# Fitting a nanobody to the thioredoxin-like protein YdfQ

How can a binder cover hydrophobic side chains without stranding the charged groups beside them? This site on YdfQ, a thioredoxin-like protein from Bacillaceae, sets valines and a tyrosine among glutamates, a lysine and an asparagine. Burying nonpolar surface is favorable, but polar groups that lose their water need new partners.

Target sequence: MREFKQLTSIAMVKNFVQSHSLTFLFISRPDCSVCHGLFPQVQALMSHYPEIKPGHINADQVPETAGEFSVFTVPVLLLFVEGKEYLREARIVHLQLLDEKVGRIYKNVAG

Starting nanobody: QVQLQESGGGLVQAGGSLRLSCTTSGFKFRPITLSWFRQAPGEEREFVGEIDQILDSTRYADSVKGRFTISRDNAKNTFYLQMNSLKTEDTAVYYCARRRGLRFSSVGPENYDPWGQGTQVTVSS

Folding the sequences together gives this model.
């Protein structure tokens, strides 16, 4: 299981996305039961992608996330390549489809 | 040490064609996007166009749309700018640059790193 970096300010989030070629953001809130069930499965999935730098955002702690990434509900999963968003999954996340989409981008960048 | 190097500039008559190259080296991961800019004397750098390998797309400034085409050869780590139907107002130093940053709609120079050193294109009447 991959350990996700806890991103506790919008400055940390922006720096994280800009500092790595591949970054993945899991955006949640503490009162989101769907998020709690989904997160361990996403951690396991990210173990297949060692060059992706994964981070976690508590949207209650970092309210600027809504304006910065157009995040208005949770969970939201984002993948960035060279600072640009290429993948966005929200609310109902299909893990097999997520793996296929992440894998295709990963092959283009790291493969 | 990541580098971009332009080549292929020169003197060409109006109505003519020229192909610029941008060779990439030293990158841990192959650049997915590449942009072309140009700068005429006394002016700011102007966005010309961009290629994005993940979106499988290109886009161009209105001033060059239909005349310029961006392509790539991944085996040679090279991107191309094919310039057709050249006009005297296309005279400029042409730069390639890799986008970095959170917002792709912005084309300000602060969103790009690294830059090539530039190649001069001169279009005579």
């Amino acid at each position: 299981m991959r350990e996700f970096k806890q991103l506790t300010s919008i400055a940390m989030v922006k720096n994280f996305v800009q500092s790595h070629s591949l970054t993945f953001l899991f955006i949640s809130r503490p009162d989101c039961s769907v998020c709690h069930g989904l997160f361990p499965q996403v951690q396991a999935l990210m173990s297949h992608y060692p060059e992706i730098k994964p981070g976690h955002i508590n949207a209650d702690q970092v309210p600027e996330t809504a304006g910065e990434f157009s995040v208005f509900t949770v969970p939201v999963l984002l993948l960035f390549v060279e600072g640009k968003e290429y993948l966005r999954e929200a609310r109902i996340v299909h893990l097999q489809l997520l793996d296929e989409k992440v894998g295709r981008i990963y092959k283009n960048v790291a493969g | 040490q990541v580098q971009l190097q332009e080549s292929g500039g020169g003197l060409v008559q109006a109505g003519g064609s020229l192909r610029l190259s941008c060779t990439t080296s030293g990158f841990k991961f192959r650049p997915i996007t590449l942009s072309w800019f140009r700068q005429a004397p006394g002016e700011e750098r102007e966005f010309v166009g961009e290629i994005d390998q993940i979106l499988d797309s290109t886009r161009y400034a209105d001033s060059v749309k239909g005349r310029f085409t961006i392509s790539r050869d991944n085996a040679k780590n090279t991107f191309y700018l094919q310039m057709n139907s050249l006009k005297t107002e296309d005279t400029a130093v042409y730069y390639c640059a890799r986008r970095r940053g959170l917002r792709f709609s912005s084309v300000g120079p602060e969103n790009y790193d690294p830059w090539g050193q530039g190649t001069q294109v001169t279009v005579s009447s």

The structures and outcomes here are all computed predictions, with no binding measurements behind them. Residues are numbered sequentially along each chain, without an antibody numbering scheme.

Each step makes replacements in the working design, the best nanobody so far, and is judged against it. Binder positions 28 to 33 lie in the loop CDR1, 52 to 55 in CDR2, and 98 to 104 in CDR3.

## Step 1: F29Y and D52I

Binder Phe29 rests on target Ser21, Glu51, Val109 and Ala110. Binder Asp52 forms a salt bridge with target Lys84 and a hydrogen bond with target Tyr86. What happens when the ring gains a hydroxyl and the acid turns nonpolar?

Result: The variant ranks far lower and is dropped. It has no reliable pose, but isoleucine cannot make aspartate's polar bonds, which may contribute.

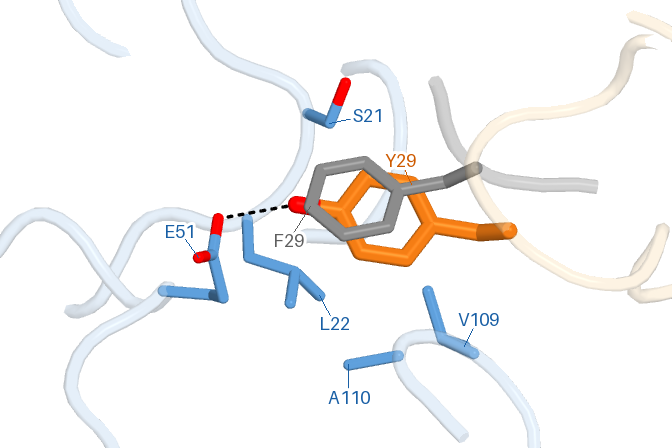
F29Y, with the old side chain gray, the new one orange, and target residues including Ser21, Glu51 and Val109 blue. The close-ups each come from a single predicted structure, whose polar contacts are dashed; the text counts only contacts that most of the models share.

## Step 2: F29R and R103Y

Binder Phe29 covers target Val109 and Ala110, while binder Arg103 grazes target Glu68. Does trading a ring for a charge in one loop, and the reverse in another, help?

Result: By the model, this design is less likely to bind, and it is set aside. Its placement is uncertain, though a charge may be a poor match for that partly nonpolar patch.

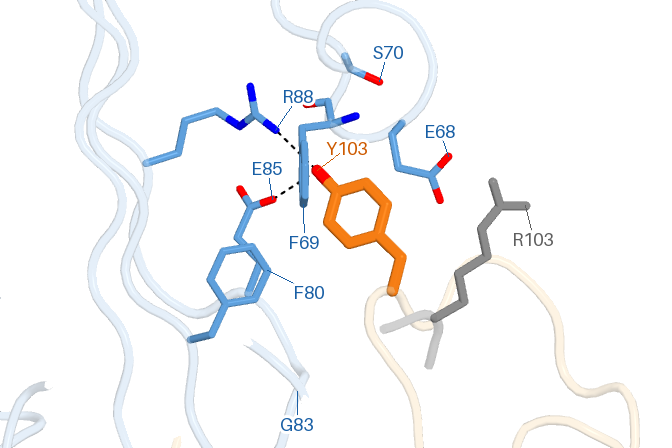
R103Y near target Glu68, Phe69 and Phe80.

## Step 3: K28Y and I54V

Binder Lys28 pairs with target Glu51, and binder Ile54 lies against target Val81, Tyr86 and Ile105. How do a neutral ring and a shorter branched side chain compare?

Result: The pair is inferior by the score and is not kept. No dependable structure emerges. Losing the salt bridge, some nonpolar bulk or both could be responsible.

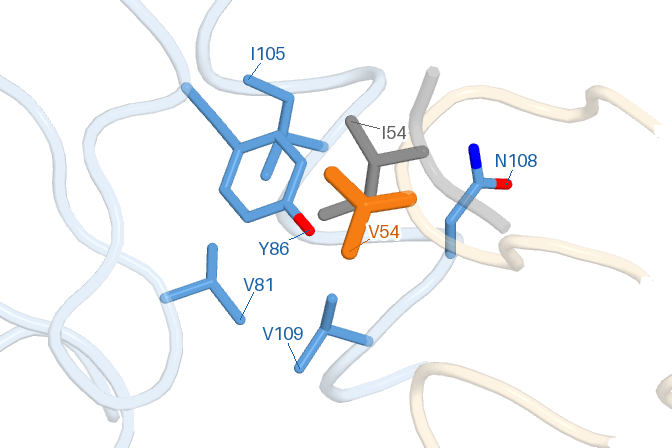
I54V beside target Val81, Tyr86 and Ile105.

## Step 4: R100E

Binder Arg100 only brushes target Gln18 and Glu82. Does reversing its charge matter?

Result: The variant ranks lower, so Arg100 stays. The complex cannot be modelled with confidence, but repulsion from target Glu82 is a plausible cause.

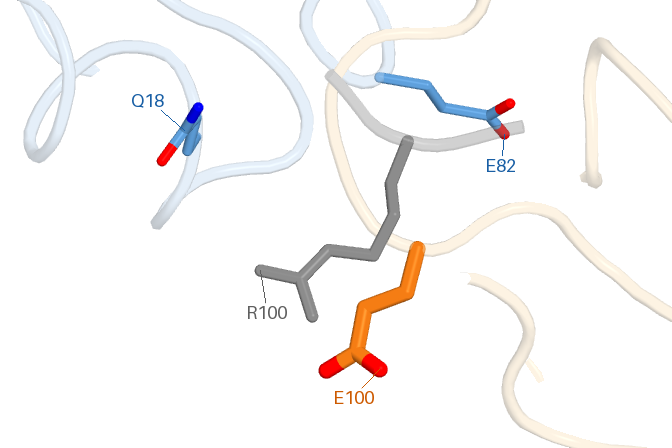
R100E with target Gln18 and Glu82.

## Step 5: G101F

Binder Gly101 makes glancing contact with target Gln18, Glu82, Gly83 and Lys84. What does a large aromatic side chain do here?

Result: The design is far more likely to bind, by the model, and G101F is carried forward. The ring lies against target Gln18, His20, Ser21 and Glu82. Binder Ile32, Thr33 and Arg99 also gain hydrogen bonds to target Glu82. Removing a flexible glycine may settle the loop, so the benefit need not come from the ring's own contacts.

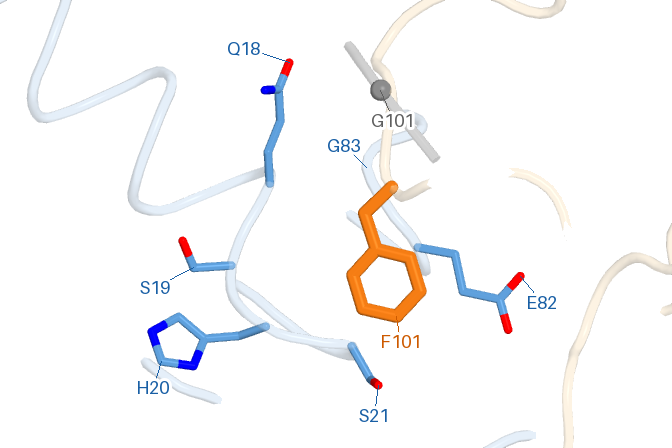
G101F among target Gln18, His20, Ser21 and Glu82.

## Step 6: I32P and R98K

Binder Ile32 touches target Val81, Glu82 and Val109, and its backbone bonds to that glutamate. Binder Arg98 has no lasting target partner. How do proline and lysine fare?

Result: Superior by the score, this becomes the working design. Binder Pro32 meets target Val81, Glu82 and Tyr86, and binder Lys98 forms a salt bridge with the glutamate, which loses its hydrogen bonds from binder Thr33 and Arg99. Binder Arg30 and Gln53 gain hydrogen bonds to target Val109 and Asn108, respectively. A stiffer CDR1, the new charge pair or both may explain the gain.

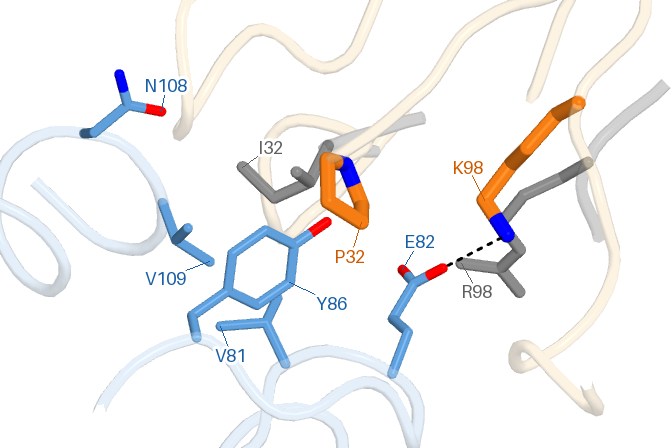
I32P and R98K with target Val81, Glu82 and Tyr86.

## Step 7: Q53A and F101D

Binder Gln53 hydrogen-bonds to target Asn108, and binder Phe101 covers target Gln18, His20, Ser21 and Glu82. What follows from trimming one and making the other acidic?

Result: The ranking is about the same, and the working design stands. Binder Ala53 bonds to target Asn108 through its backbone, while binder Asp101 has no persistent contact. New hydrogen bonds from binder Arg30 and Arg72 may offset the losses.

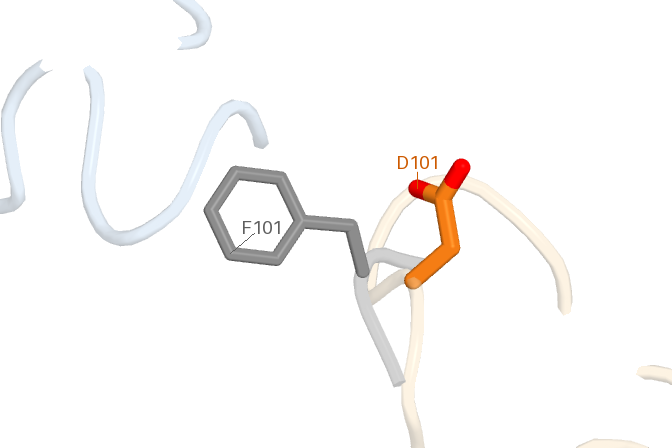
F101D, with the old binder laid onto the new pose and no target residue close enough to draw.

## Step 8: F29M and R99N

Binder Phe29 now touches target Ser21, Leu22, Glu51, Val109 and Ala110, while binder Arg99 skims target Glu82. How do methionine and asparagine compare?

Result: The variant ranks lower and is discarded. Binder Met29 loses target Glu51 and Ala110, whereas binder Asn99 still skims the glutamate. A flexible chain may fill the patch less well than a ring, although the lost positive charge could also count.

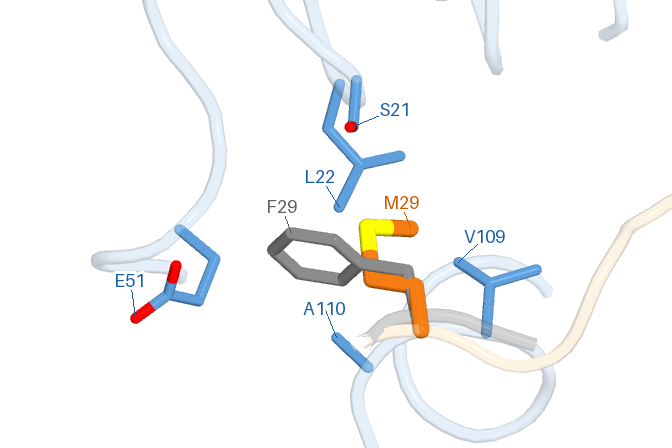
F29M near target Ser21, Leu22 and Val109.

## Step 9: F101D

Binder Phe101 lies on target Gln18, His20, Ser21 and Glu82. What does aspartate do there on its own?

Result: By the model, binding is about as likely as before, and Phe101 is retained. The ring's contacts disappear, as does a backbone bond between binder Leu102 and target Glu82. The ring seems dispensable in this background, consistent with the idea that step 5 helped by removing glycine.

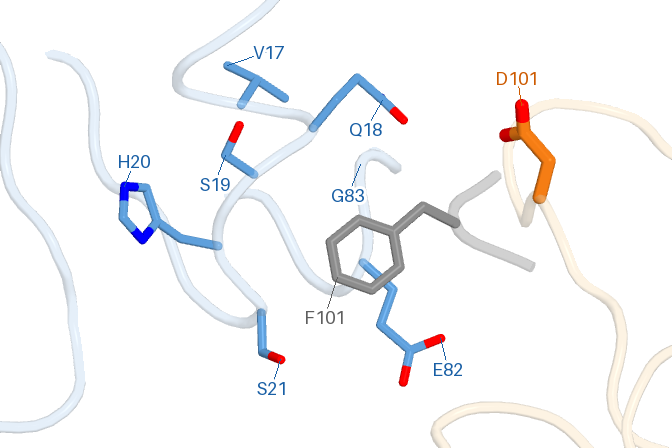
F101D with target Gln18, His20, Ser21 and Glu82.

## Step 10: P32L and Q53A

Binder Pro32 sits against target Val81, Glu82 and Tyr86, and binder Gln53 bonds to target Asn108. What is the effect of leucine and alanine?

Result: The design is far inferior by the score and is dropped. Binder Leu32 shifts to target Asn108 and Val109, binder Ile54 loses that valine, and binder Ala53 has no steady partner. Since Q53A is tolerated in step 7, the change at position 32 is the likelier cause.

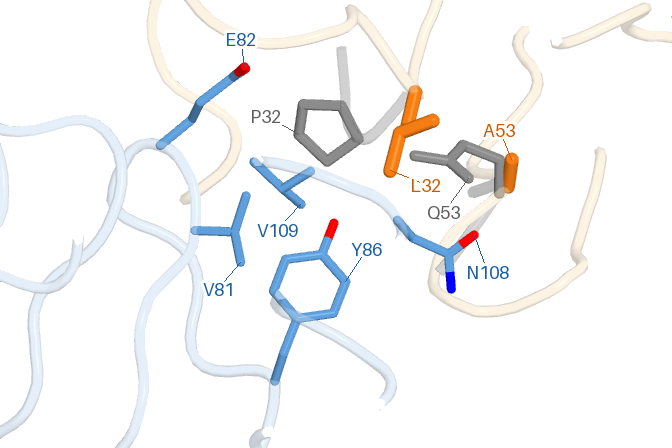
P32L and Q53A among target Val81, Tyr86, Asn108 and Val109.

## Step 11: R30K and D52S

Binder Arg30 hydrogen-bonds to the backbone of target Asn108 and Val109, while binder Asp52 engages target Lys84 and Tyr86. How do smaller polar residues perform?

Result: They rank far lower and are not adopted. No trustworthy pose is available. Serine gives up the salt bridge and lysine offers fewer hydrogen-bond donors than arginine, so either may contribute.

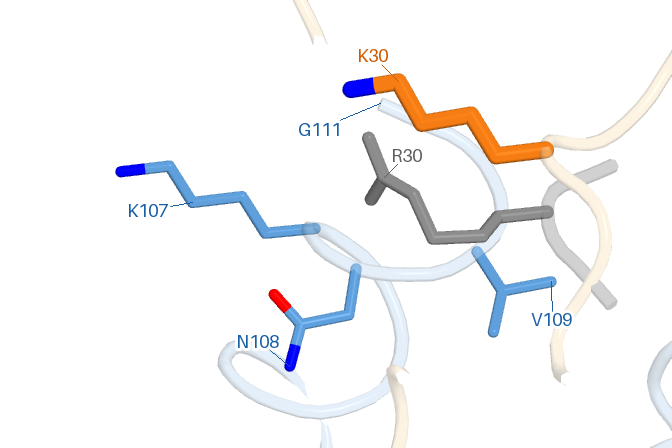
R30K beside target Lys107, Asn108 and Val109.

## Step 12: P31I and F104N

Neither Pro31 nor Phe104 of the binder keeps steady contact with the target in the working design. Does replacing them make a difference?

Result: The variant ranks higher and becomes the working design. Binder Ile31 just reaches target Glu82, binder Asn104 has no lasting partner, and binder Arg103 gains contact with target Val17. These small changes do not clearly explain the improvement, and neither replacement can be credited alone.

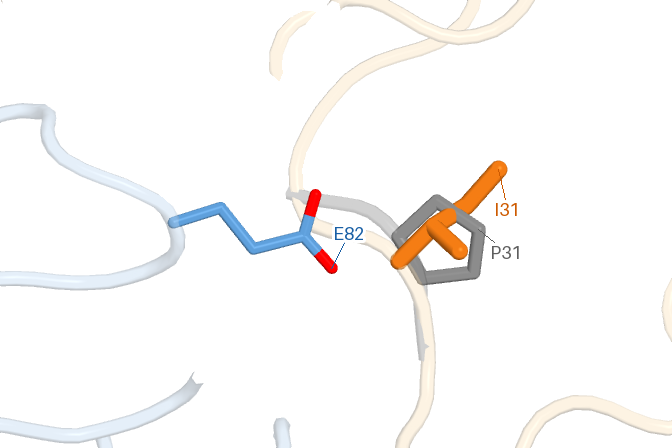
P31I near target Glu82.

## Step 13: K28Y and F29Y

Binder Lys28 forms a salt bridge with target Glu51, and binder Phe29 covers target Ser21, Glu51, Val109 and Ala110. What do two tyrosines bring?

Result: The design is less likely to bind, by the model, and is set aside. Binder Tyr28 hydrogen-bonds to the backbone of target Ser21, and binder Tyr29 to target Glu82. These bonds apparently fail to repay the lost salt bridge and the rearranged packing of binder Pro32 and Ile54.

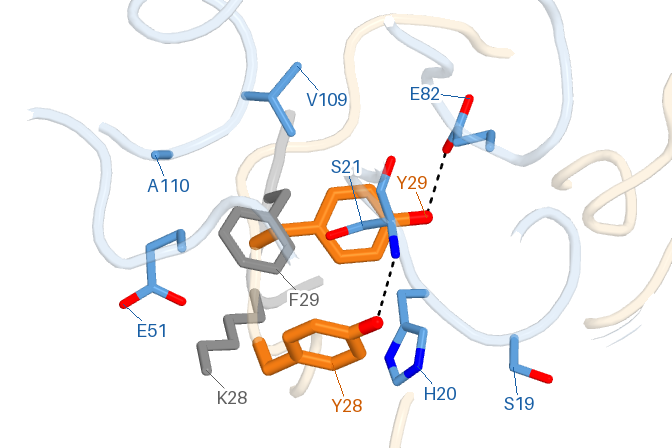
F29Y and K28Y with target Ser21, Glu51, Glu82 and Val109.

## Step 14: F29Q and F101E

Binder Phe29 occupies the patch around target Val109, and binder Phe101 spans target Gln18 to Ser21 plus Glu82. What if both rings become polar chains?

Result: Far inferior by the score, the variant is discarded. The model cannot place it reliably. Position 101 accepts an acid in step 9, so suspicion falls mainly on F29Q, although glutamate need not behave like aspartate.

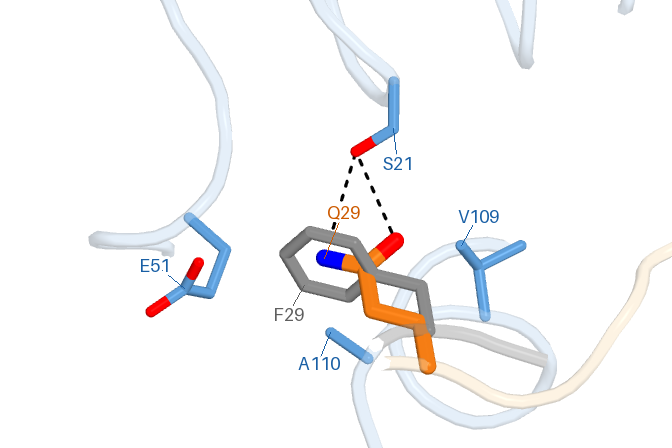
F29Q among target Ser21, Glu51, Val109 and Ala110.

## Step 15: Q53V and L55G

Binder Gln53 bonds to target Asn108, and binder Leu55 leans on target Tyr86. How does CDR2 respond to valine and glycine?

Result: The pair ranks far lower and is not kept. Both new residues only graze those partners, and binder Arg30 loses its bond to target Asn108. Lost hydrogen bonds, less cover for the tyrosine and a looser loop are all possible causes.

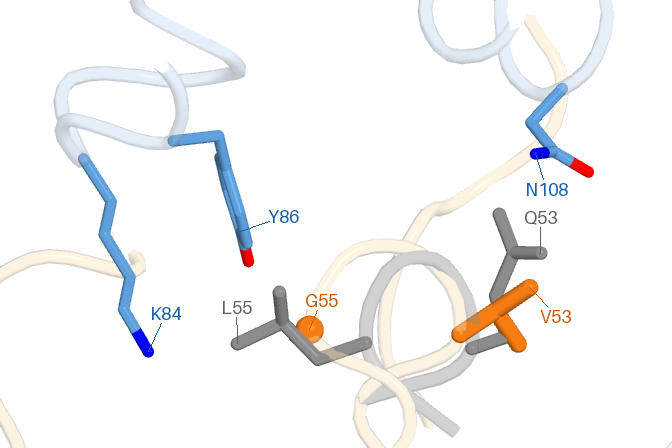
L55G and Q53V near target Lys84, Tyr86 and Asn108.

## Step 16: I54F

Binder Ile54 nestles against target Val81, Tyr86 and Val109. Does a larger hydrophobic side chain suit this patch?

Result: By the model, the variant is far less likely to bind, so Ile54 stays. The ring touches target Tyr86, Asn108 and Val109 but misses Val81, and binder Gln53 loses its hydrogen bond. Phenylalanine is probably the wrong shape for the space that isoleucine fills.

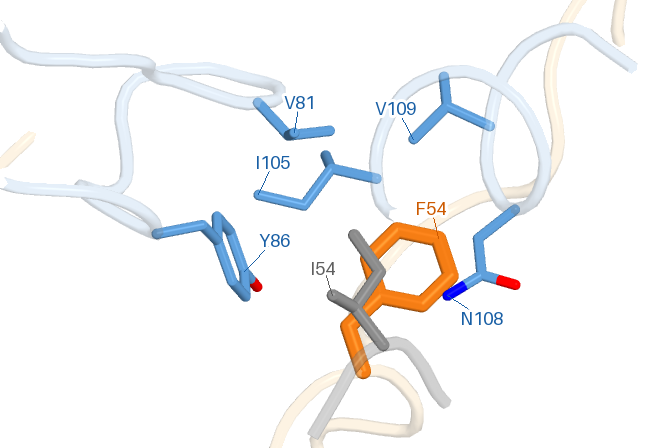
I54F with target Val81, Tyr86, Asn108 and Val109.

## Step 17: Q53V and K98R

Binder Gln53 bonds to target Asn108, and binder Lys98 pairs with target Glu82. What happens when valine accompanies a return to arginine?

Result: The design is far inferior by the score and is dropped. Binder Arg98 keeps the salt bridge, but binder Val53 has no steady contact, and binder Arg30 again loses its bond to target Asn108. The parallel with step 15 points toward valine, whose branching may disturb CDR2 where alanine does not, but neither replacement is isolated.

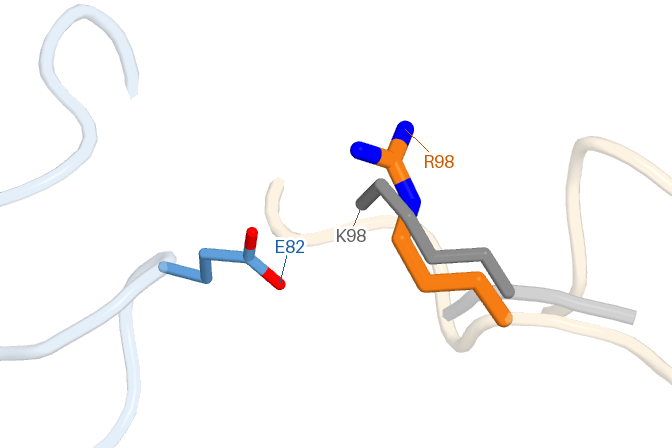
K98R beside target Glu82.

## Step 18: F29S and D52E

Binder Phe29 covers the patch around target Val109, and binder Asp52 bonds to target Lys84 and Tyr86. What comes of shrinking the first and lengthening the second?

Result: The variant ranks far lower and is rejected. Its pose is unresolved. Serine probably leaves the patch uncovered, and glutamate may carry its charge past the partners that aspartate reaches.

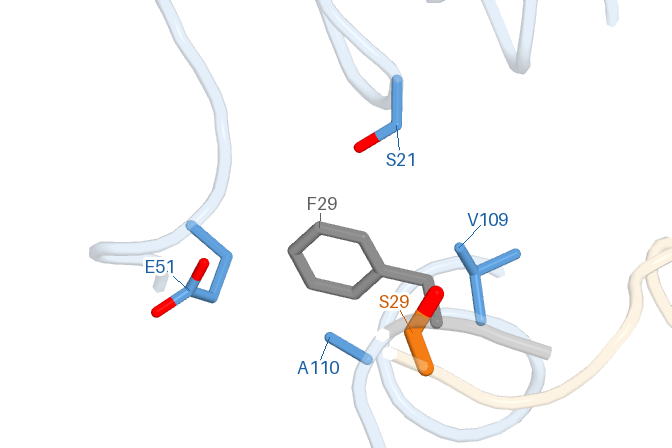
F29S near target Ser21, Glu51, Val109 and Ala110.

## Step 19: F29L

Binder Phe29 touches target Ser21, Glu51, Val109 and Ala110. How does leucine, hydrophobic but not aromatic, compare?

Result: Binding is far less likely, by the model, and Phe29 remains. Leucine keeps the other partners but loses target Ser21. Elsewhere, binder Gln53 loses its hydrogen bond and binder Arg103 leaves target Val17. The ring's size and flat shape appear to matter beyond its hydrophobicity.

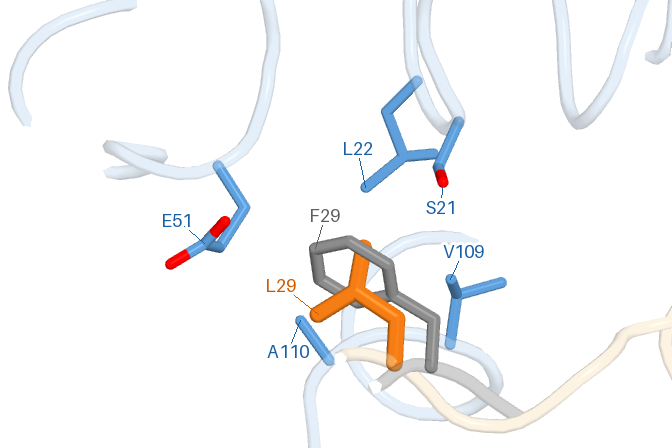
F29L with target Ser21, Glu51, Val109 and Ala110.

## The design with P31I, I32P, R98K, G101F and F104N

The best design overall is the one from step 12, which ranks far higher than the start and has a confidently predicted interface.

Final nanobody: QVQLQESGGGLVQAGGSLRLSCTTSGFKFRIPTLSWFRQAPGEEREFVGEIDQILDSTRYADSVKGRFTISRDNAKNTFYLQMNSLKTEDTAVYYCAKRRFLRNSSVGPENYDPWGQGTQVTVSS

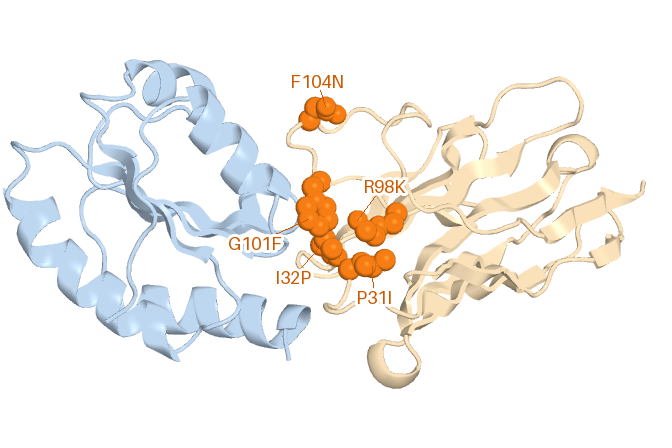
The whole final complex, with the target pale blue, the binder pale orange and the side chains that differ from the start as orange spheres.

## What this target wants from a binder

The predictions favor closely fitted hydrophobic side chains: a phenylalanine at binder position 29 against target Ser21, Val109 and Ala110, and an isoleucine at binder position 54 against target Val81, Tyr86 and Val109. Single replacements support both. Binder Pro32 and Leu55 extend the cover over target Tyr86, though their evidence comes from paired changes.

Around this core, the favored designs match charges, with binder Lys28 facing target Glu51, binder Asp52 facing target Lys84, and binder Lys98 facing target Glu82. Binder Arg30 and Gln53 supply hydrogen bonds at target Asn108, although alanine appears tolerable at position 53. Binder Arg103 also pairs with target Glu68 in the final model. None of these polar positions is tested alone. At binder position 101, phenylalanine ranks far above glycine, yet aspartate later serves about as well.

The predictions argue against leucine at binder position 29, phenylalanine at 54 and glutamate at 100. With less certainty, they also disfavor other departures from Phe29, any of the tested replacements for Asp52, leucine at 32 and valine at 53. At the core of this site, a side chain seems to need the matching shape as well as the matching chemistry.